Interviewer: The target is Cytochrome c, mono-and diheme variants, from Cytophagales.

Target sequence: MKRVIQLSLVLALFISSFTFKTQDDKLKKSMDAGKGVYNGICMACHLGEGQGIPSVFPPLAKSDYLMKDTDRAIETLIKGLSGEVTVNGTKYNQVMPPTGLDDQDIADVLNYVMNSWGNKAEKMVTKAKVAEVRADLD

Starting nanobody, numbered sequentially: EVKLVESGGGLVQPGGSLRLSCAASGFIDGIILRGWYRQTPGKQRDLVADIFSDGQTYYGDSVKGRFTISRDNTKNTVYLQMNSLKPEDTAVYYCAALVLHERLRLYWGQGTQVTVSS

Modelled complex:
């Protein structure tokens, strides 16, 4: 009876470790693809470490605005952003054009930026979530 | 598509000057920004200078006061004037263009080597 309980506890710990590794691998693959998207577009304004340009292009690094609202981040990549925003207490009023990215690229680039430069997201952005937001905008 | 061709790199002594050129061809109507970036082995490309379609310019901290970006829209060319060069400026210099045509896309030139030997 004690050995059966001990074996069940060991198996439960092993299963939990395997689950965390698999989820971490999915996020890492998405972030790697997202880095490619970032360097192919976003880096022109937000720069290589997501720092932006003070008072012109807001930071993505340690950004309260970015991390507060994932759906808004998705909408921004789909339709662009205009008007005044406040990021980490600083006002910005530059126009961000629509990116023209597909749903997978949007998910991947958001996973990259939301988990880089001191950012840590609670949930992975999925292609399905991006598609849901896009459908609501159409 | 946009094609970017850099020229003007080379070997120069510390304190010297170089002028880089970047000619753009192809679909240039959608260019919203042009810039210069540099890269040393094992590191990401760093901003050197950007010029936006409205003429505003921005510089990396390490090059402010020494480097100047400019453009000639009649030749679709941007320039980087590099003065007071230091060994730390040694890198491959890339020109870039951010273009909006159905989607945003960042185009790169082939790169030109700048070497500042002490």
């Amino acid at each position: 009876m004690k050995r059966v309980i001990q074996l069940s506890l060991v198996l439960a710990l092993f299963i939990s470790s395997f689950t965390f590794k698999t989820q971490d691998d999915k996020l890492k693959k998405s972030m790697d693809a997202g880095k490619g998207v970032y360097n192919g577009i976003c880096m022109a304004c937000h720069l290589g470490e997501g720092q932006g340009i003070p008072s012109v292009f807001p930071p993505l690094a340690k950004s309260d605005y970015l991390m507060k609202d994932t759906d808004r981040a998705i909408e921004t990549l789909i339709k662009g952003l205009s008007g005044e925003v406040t990021v980490n207490g600083t006002k910005y009023n530059q126009v961000m054009p629509p990116t023209g990215l597909d749903d997978q690229d949007i998910a991947d680039v958001l996973n990259y930026v939301m988990n880089s430069w001191g950012n840590k997201a609670e949930k992975m952005v999925t292609k399905a979530k991006v598609a849901e937001v896009r459908a609501d905008l159409d | 598509e946009v094609k970017l061709v850099e020229s003007g790199g080379g070997l120069v002594q510390p304190g010297g000057s170089l002028r880089l050129s970047c000619a753009a061809s192809g679909f240039i109507d959608g260019i919203i920004l042009r810039g210069w970036y540099r890269q040393t082995p094992g590191k990401q490309r760093d901003l050197v200078a950007d010029i936006f379609s409205d003429g505003q310019t921005y510089y990396g901290d390490s090059v402010k006061g020494r480097f100047t970006i400019s453009r000639d829209n009649t030749k679709n060319t941007v320039y980087l004037q590099m003065n007071s060069l230091k060994p730390e400026d040694t890198a491959v210099y890339y020109c870039a263009a951010l273009v909006l045509h159905e989607r945003l896309r960042l185009y790169w030139g082939q790169g030109t080597q700048v070497t500042v030997s002490s």

All structures and binding effects here are computed, and only experiments could confirm them.

The first step is Q56T+L100E+E102G in the binder. Q56 has no stable contact, while L100 grazes target P97 and P98, and E102 grazes target G100. What happens?

Designer: The variant is superior by the score and carries forward. Binder T56 and E100 have no stable partners, and G102 still grazes target G100. Binder L98 gains target I41, while binder L104 loses target P97. These contacts don't clearly explain the gain.

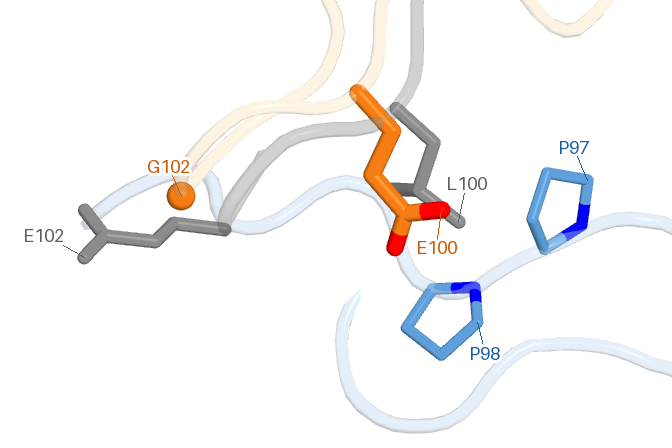
E102G and L100E near target P97 and P98, with old side chains gray, new ones orange and target residues blue. In every panel, a dashed line is a polar contact in that particular model; the text follows the consensus of the predictions, so the two can differ.

Interviewer: What about Y58I+R103K? In CDR2, Y58 rests against target V56 and F57 and hydrogen-bonds to Q94. In CDR3, R103 meets target G100 and forms a salt bridge with D105.

Designer: That is inferior by the score. Lysine preserves both of arginine's contacts. Isoleucine lies against target I53 and V56 but loses F57 and the hydrogen bond, which may be the cost.

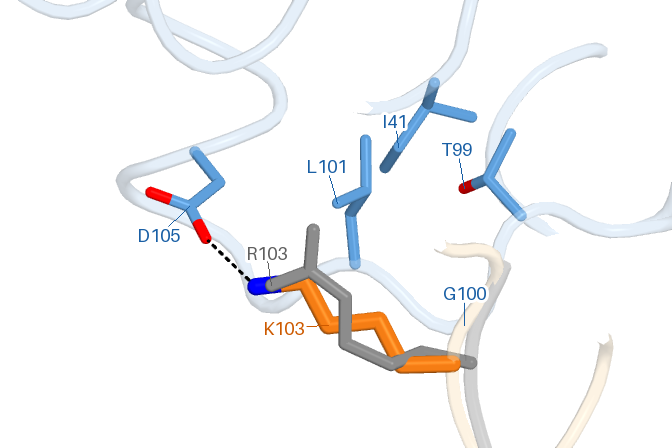
R103K beside target G100 and D105.

Interviewer: And D50M+L106I? D50, in CDR2, brushes target A44. L106, in CDR3, sits against target G40 and A44, with a backbone hydrogen bond to G40.

Designer: By the score it is far superior, and becomes the best design so far. M50 reaches target I53 and F57, while I106 keeps leucine's contacts and adds target I41. Binder L104 regains target P97, and binder L98 loosens from target I41. Replacing a charge beside a hydrophobic patch plausibly helps, though neither mutation is isolated.

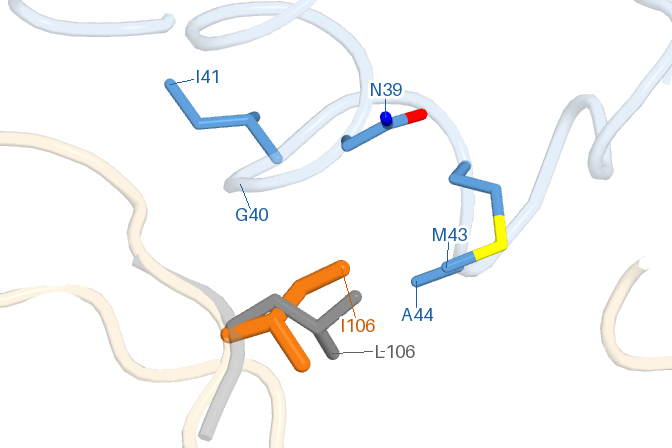
L106I beside target G40, I41 and A44.

Interviewer: Next is G102E+L104Y. G102 grazes target G100. L104 nestles among target I41, P97 and T99, bonding backbone to backbone with T99.

Designer: This pair is far inferior by the score, with no reliable placement on the target. Glutamate was accommodated at 102 in the starting design, so I suspect tyrosine's bulk.

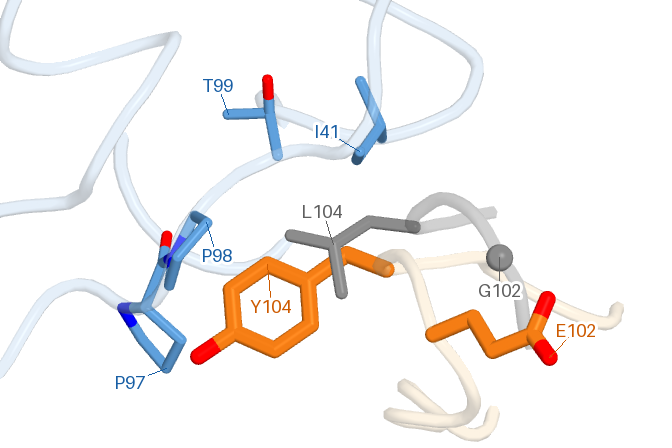
L104Y and G102E near target I41, P97 and T99.

Interviewer: How about R103F+R105M+I106Y? R103 pairs with target D105, R105 skims target G40 and I41, and I106 contacts both of those and A44.

Designer: It is far inferior by the score, and its binding geometry is uncertain. Phenylalanine cannot form the salt bridge, and tyrosine may crowd the target helix.

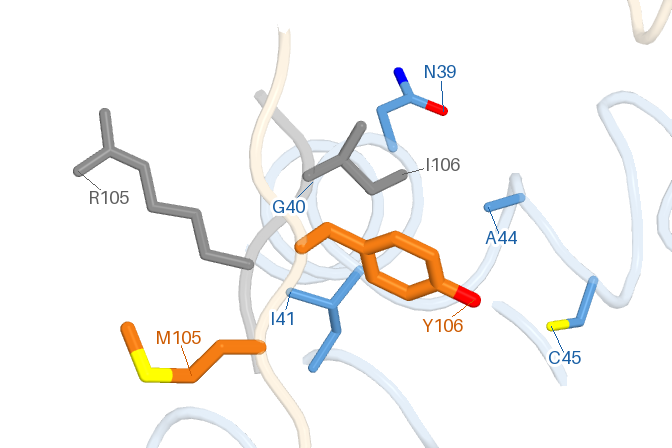
I106Y and R105M near target G40, I41 and A44.

Interviewer: What does L33Y+M50I do? L33, in CDR1, just reaches target C45, and M50 covers target I53 and F57.

Designer: The result is far inferior by the score. Y33 contacts target A44 and F57 and bonds to A44's backbone, but I50 only brushes target I53. The binder shifts, losing its bonds to target D105 and T99. The new contacts seem to come at CDR3's expense.

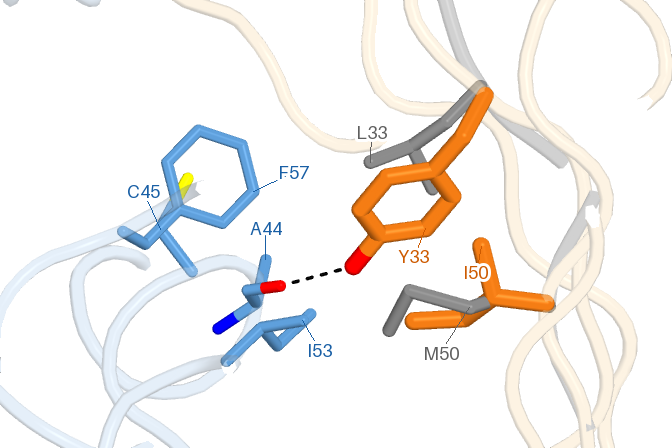
L33Y and M50I, with the designs superimposed, near target A44, C45, I53 and F57.

Interviewer: And R34M+L104I? R34, in CDR1, has no stable target partner. L104 contacts target I41, P97 and T99.

Designer: By the score, that is far inferior. M34 makes no stable contact either, and I104 retains leucine's partners and backbone bond, so the contacts leave this unexplained.

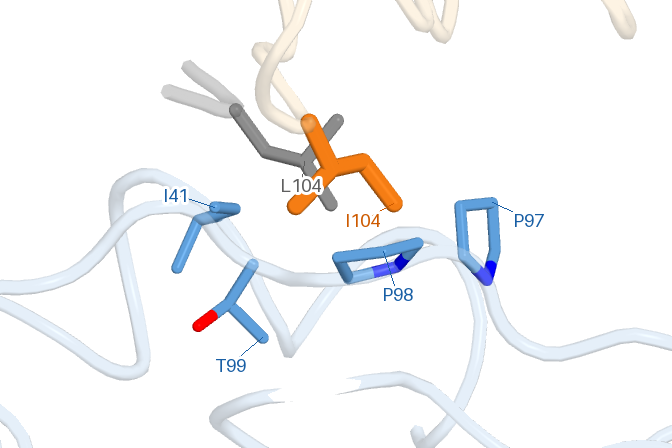
L104I among target I41, P97 and T99.

Interviewer: Now take R34M+L104I+I106V, again from the best design so far. The added position, I106, lies along target G40, I41 and A44.

Designer: It is inferior by the score, though less severely. V106 keeps only target I41, I104's backbone bond moves to target P98, and the salt bridge to target D105 disappears. New contacts, including binder R45 against target M43, may partly compensate.

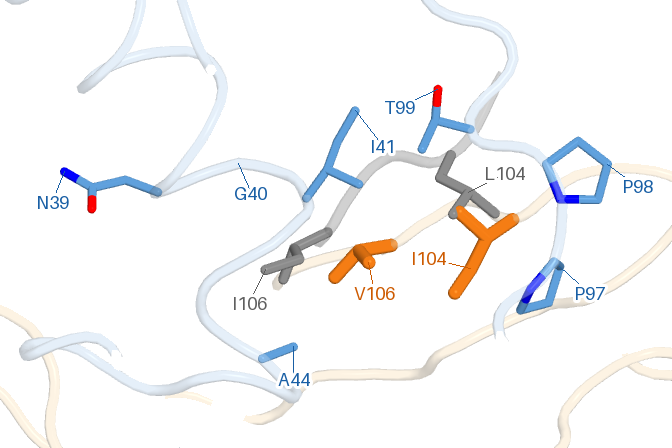
L104I and I106V near target G40, I41, P97 and P98.

Interviewer: What of Y58H+L98Y+R105L? Y58 touches target V56 and bonds to Q94. L98 grazes target I41 and A44, and R105 grazes target G40 and I41.

Designer: That combination is far inferior by the score, and yields no dependable pose. Tyrosine might be too large beside the helix, but the three effects can't be separated.

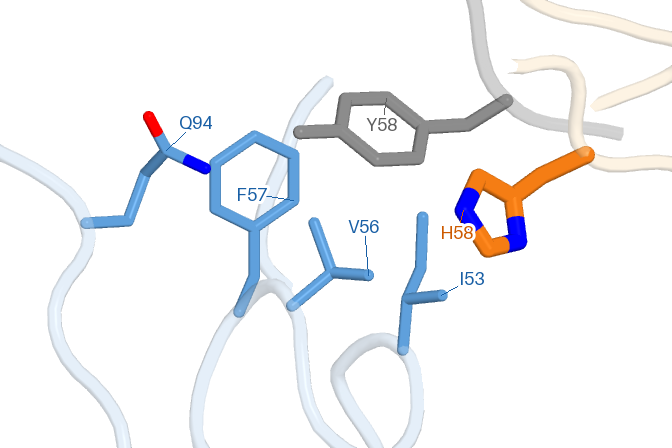
Y58H near target V56, F57 and Q94.

Interviewer: And F52L+I106L? F52, in CDR2, leans on target F57, and I106 on target G40, I41 and A44.

Designer: This is superior by the score, so both mutations are kept. L52 only brushes target Q94. The restored L106 holds target G40 and A44 with its backbone bond intact, while binder L98 takes over target I41. CDR3 may fit more comfortably, though the contacts offer no clear reason.

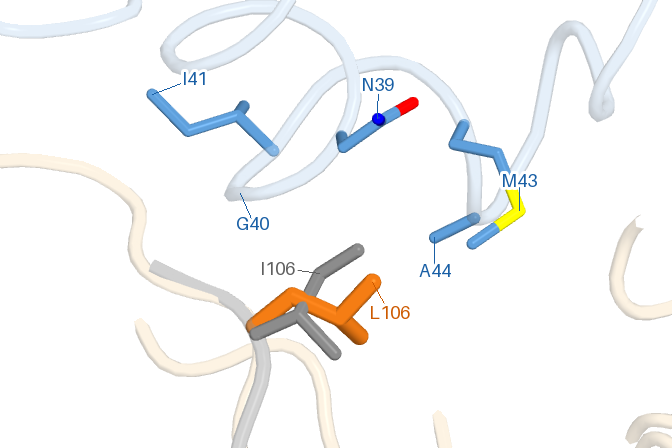
I106L beside target G40, I41 and A44.

Interviewer: How does L104Q+L106Q fare? L104 sits against target I41, P97 and T99, and L106 against target G40 and A44.

Designer: It is far inferior by the score. Both backbone bonds survive, and the glutamines add hydrogen bonds to the target backbone at N39, M43, A44, P97 and P98. Binder L98 loses target I41. Stripping water from these amides probably costs more than their new bonds repay.

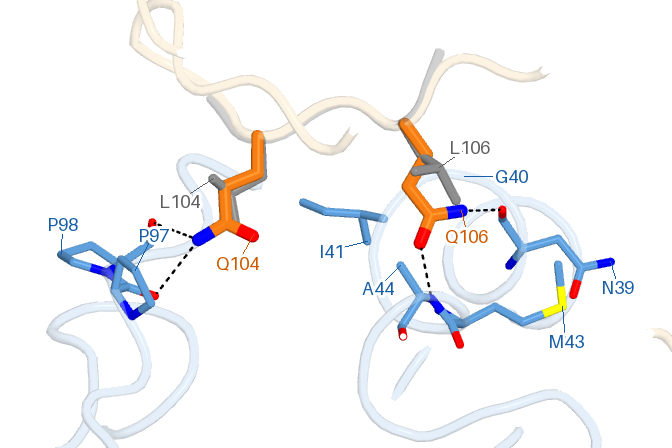
L106Q and L104Q near target N39, M43, A44, P97 and P98.

Interviewer: Then L98F+L106W? L98 contacts target I41, and L106 target G40 and A44.

Designer: By the score this is far inferior, with no trustworthy pose. Glycine and alanine let the binder approach the helix closely, perhaps leaving too little room for rings.

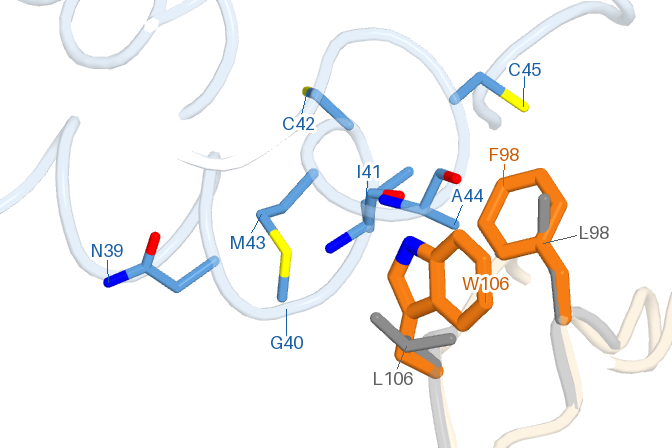
L106W and L98F, overlaid on the earlier pose, near target G40, I41 and A44.

Interviewer: What about M50N+L106S? M50 covers target I53 and F57, and L106 covers target G40 and A44.

Designer: The pair is far inferior by the score. N50 merely skims target A44 and I53. S106 adds a hydrogen bond to target G40 but gives up leucine's packing. Binder L52 gains target F57, apparently too little to replace the lost hydrophobic contact.

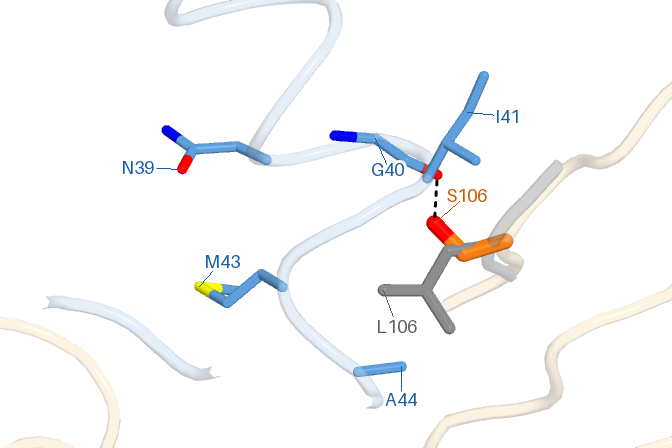
L106S beside target G40 and A44.

Interviewer: And M50D+L106F, replacing the same residues on those two patches?

Designer: That is far inferior by the score too, and cannot be placed reliably. Aspartate returns a charge to a hydrophobic neighborhood, and phenylalanine may crowd the helix.

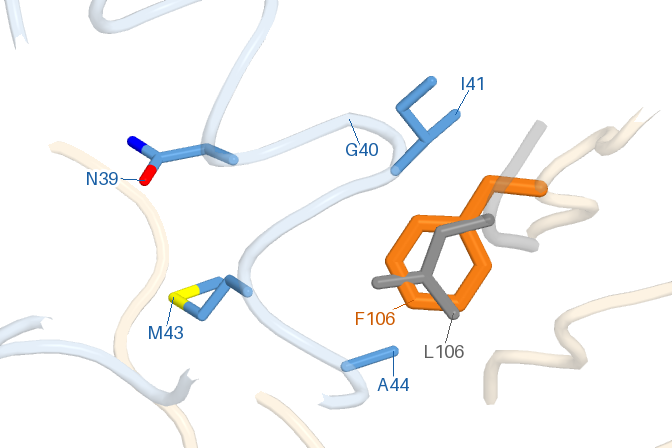
L106F beside target G40, M43 and A44.

Interviewer: Next is I32V+L104I+L106I. I32, in CDR1, grazes target P97. L104 and L106 make backbone bonds to target T99 and G40, respectively.

Designer: By the score it is far inferior. V32 has no stable contact. The isoleucines still pack, but both backbone bonds go, along with the salt bridge and binder L98's contact with target I41. Branching close to the backbone at both positions may distort the loop.

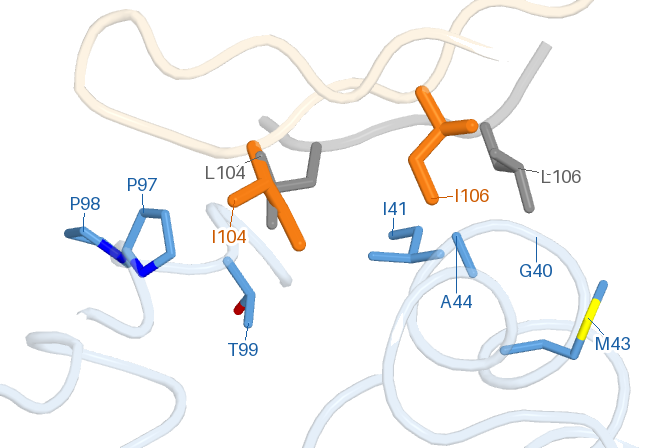
L104I and L106I near target G40, I41, P97 and T99.

Interviewer: What happens with L104P+L106Y? Those leucines lie against the target's T99 loop and G40 helix.

Designer: The variant is far inferior by the score, and its pose is unresolved. Proline restricts the backbone and lacks an amide hydrogen to donate, while tyrosine may again be too bulky.

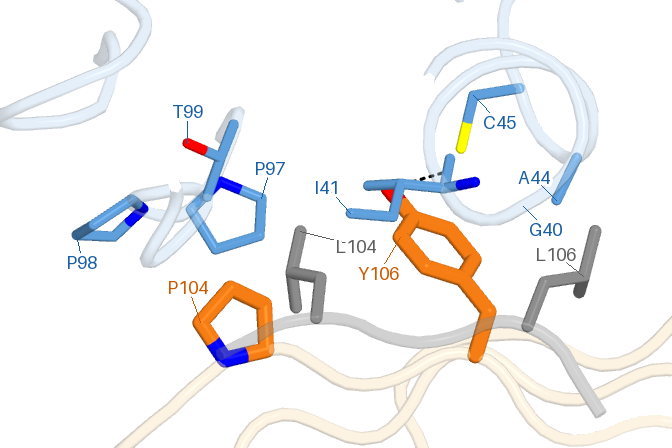
L106Y and L104P near target G40, A44, P97 and T99.

Interviewer: And L52K+L104I? L52 brushes target Q94, and L104 contacts target I41, P97 and T99.

Designer: This is far inferior by the score. K52 hydrogen-bonds to target Q94, and I104 keeps leucine's contacts. However, target I41 passes from binder L98 to L106, and the salt bridge is lost. Every variant containing L104I falls behind, suggesting that leucine's shape matters, although that mutation never appears alone.

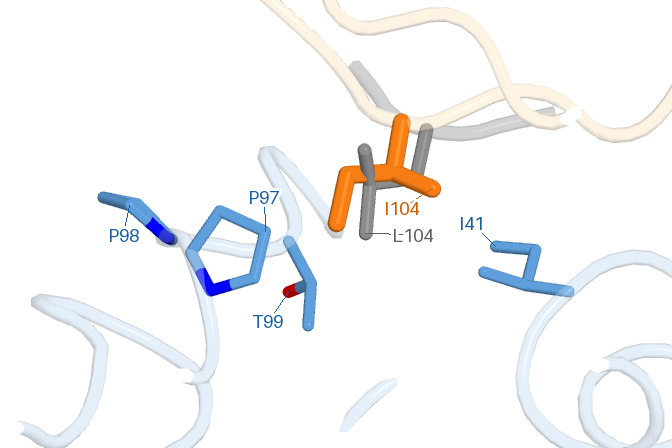
L104I beside target I41, P97, P98 and T99.

Interviewer: Which design is best overall?

Designer: The one carrying D50M+F52L+Q56T+L100E+E102G. It is far superior to the start by the score, and its interface is confidently predicted.

Final sequence: EVKLVESGGGLVQPGGSLRLSCAASGFIDGIILRGWYRQTPGKQRDLVAMILSDGTTYYGDSVKGRFTISRDNTKNTVYLQMNSLKPEDTAVYYCAALVEHGRLRLYWGQGTQVTVSS

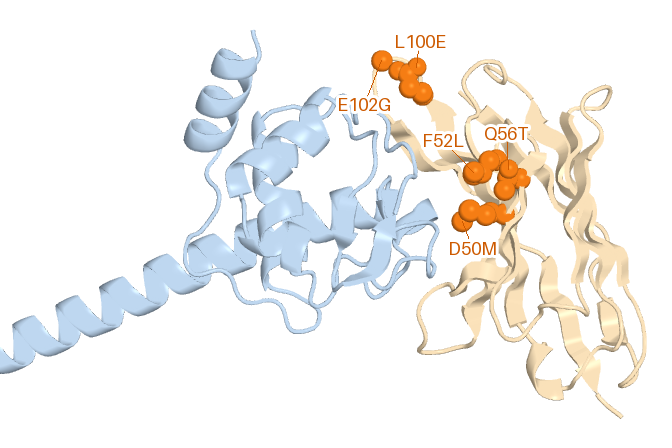
The final complex, with the target pale blue, the binder pale orange and side chains that differ from the start as orange spheres.

Interviewer: What does this target want from a binder?

Designer: The predictions favor a CDR3 that bonds backbone to backbone with target T99 and G40, using leucine at 104 and leucine or isoleucine at 106. Alongside these, binder L98 covers target I41, and binder R103 supplies a positive charge for target D105.

In CDR2, they favor a flexible, hydrophobic methionine at 50 against target I53 and F57, and tyrosine at 58 against target V56. The framework contributes too: Y37 and Q44 hydrogen-bond to the target backbone at A44 and G48, binder L47 meets target L47 and I53, and binder W108 meets target M43.

Because the mutations come in groups, the warnings are inferences. The predictions disfavor aromatic rings at binder 98, 104 and 106, polar side chains at 50, 104 and 106, and isoleucine or proline at 104.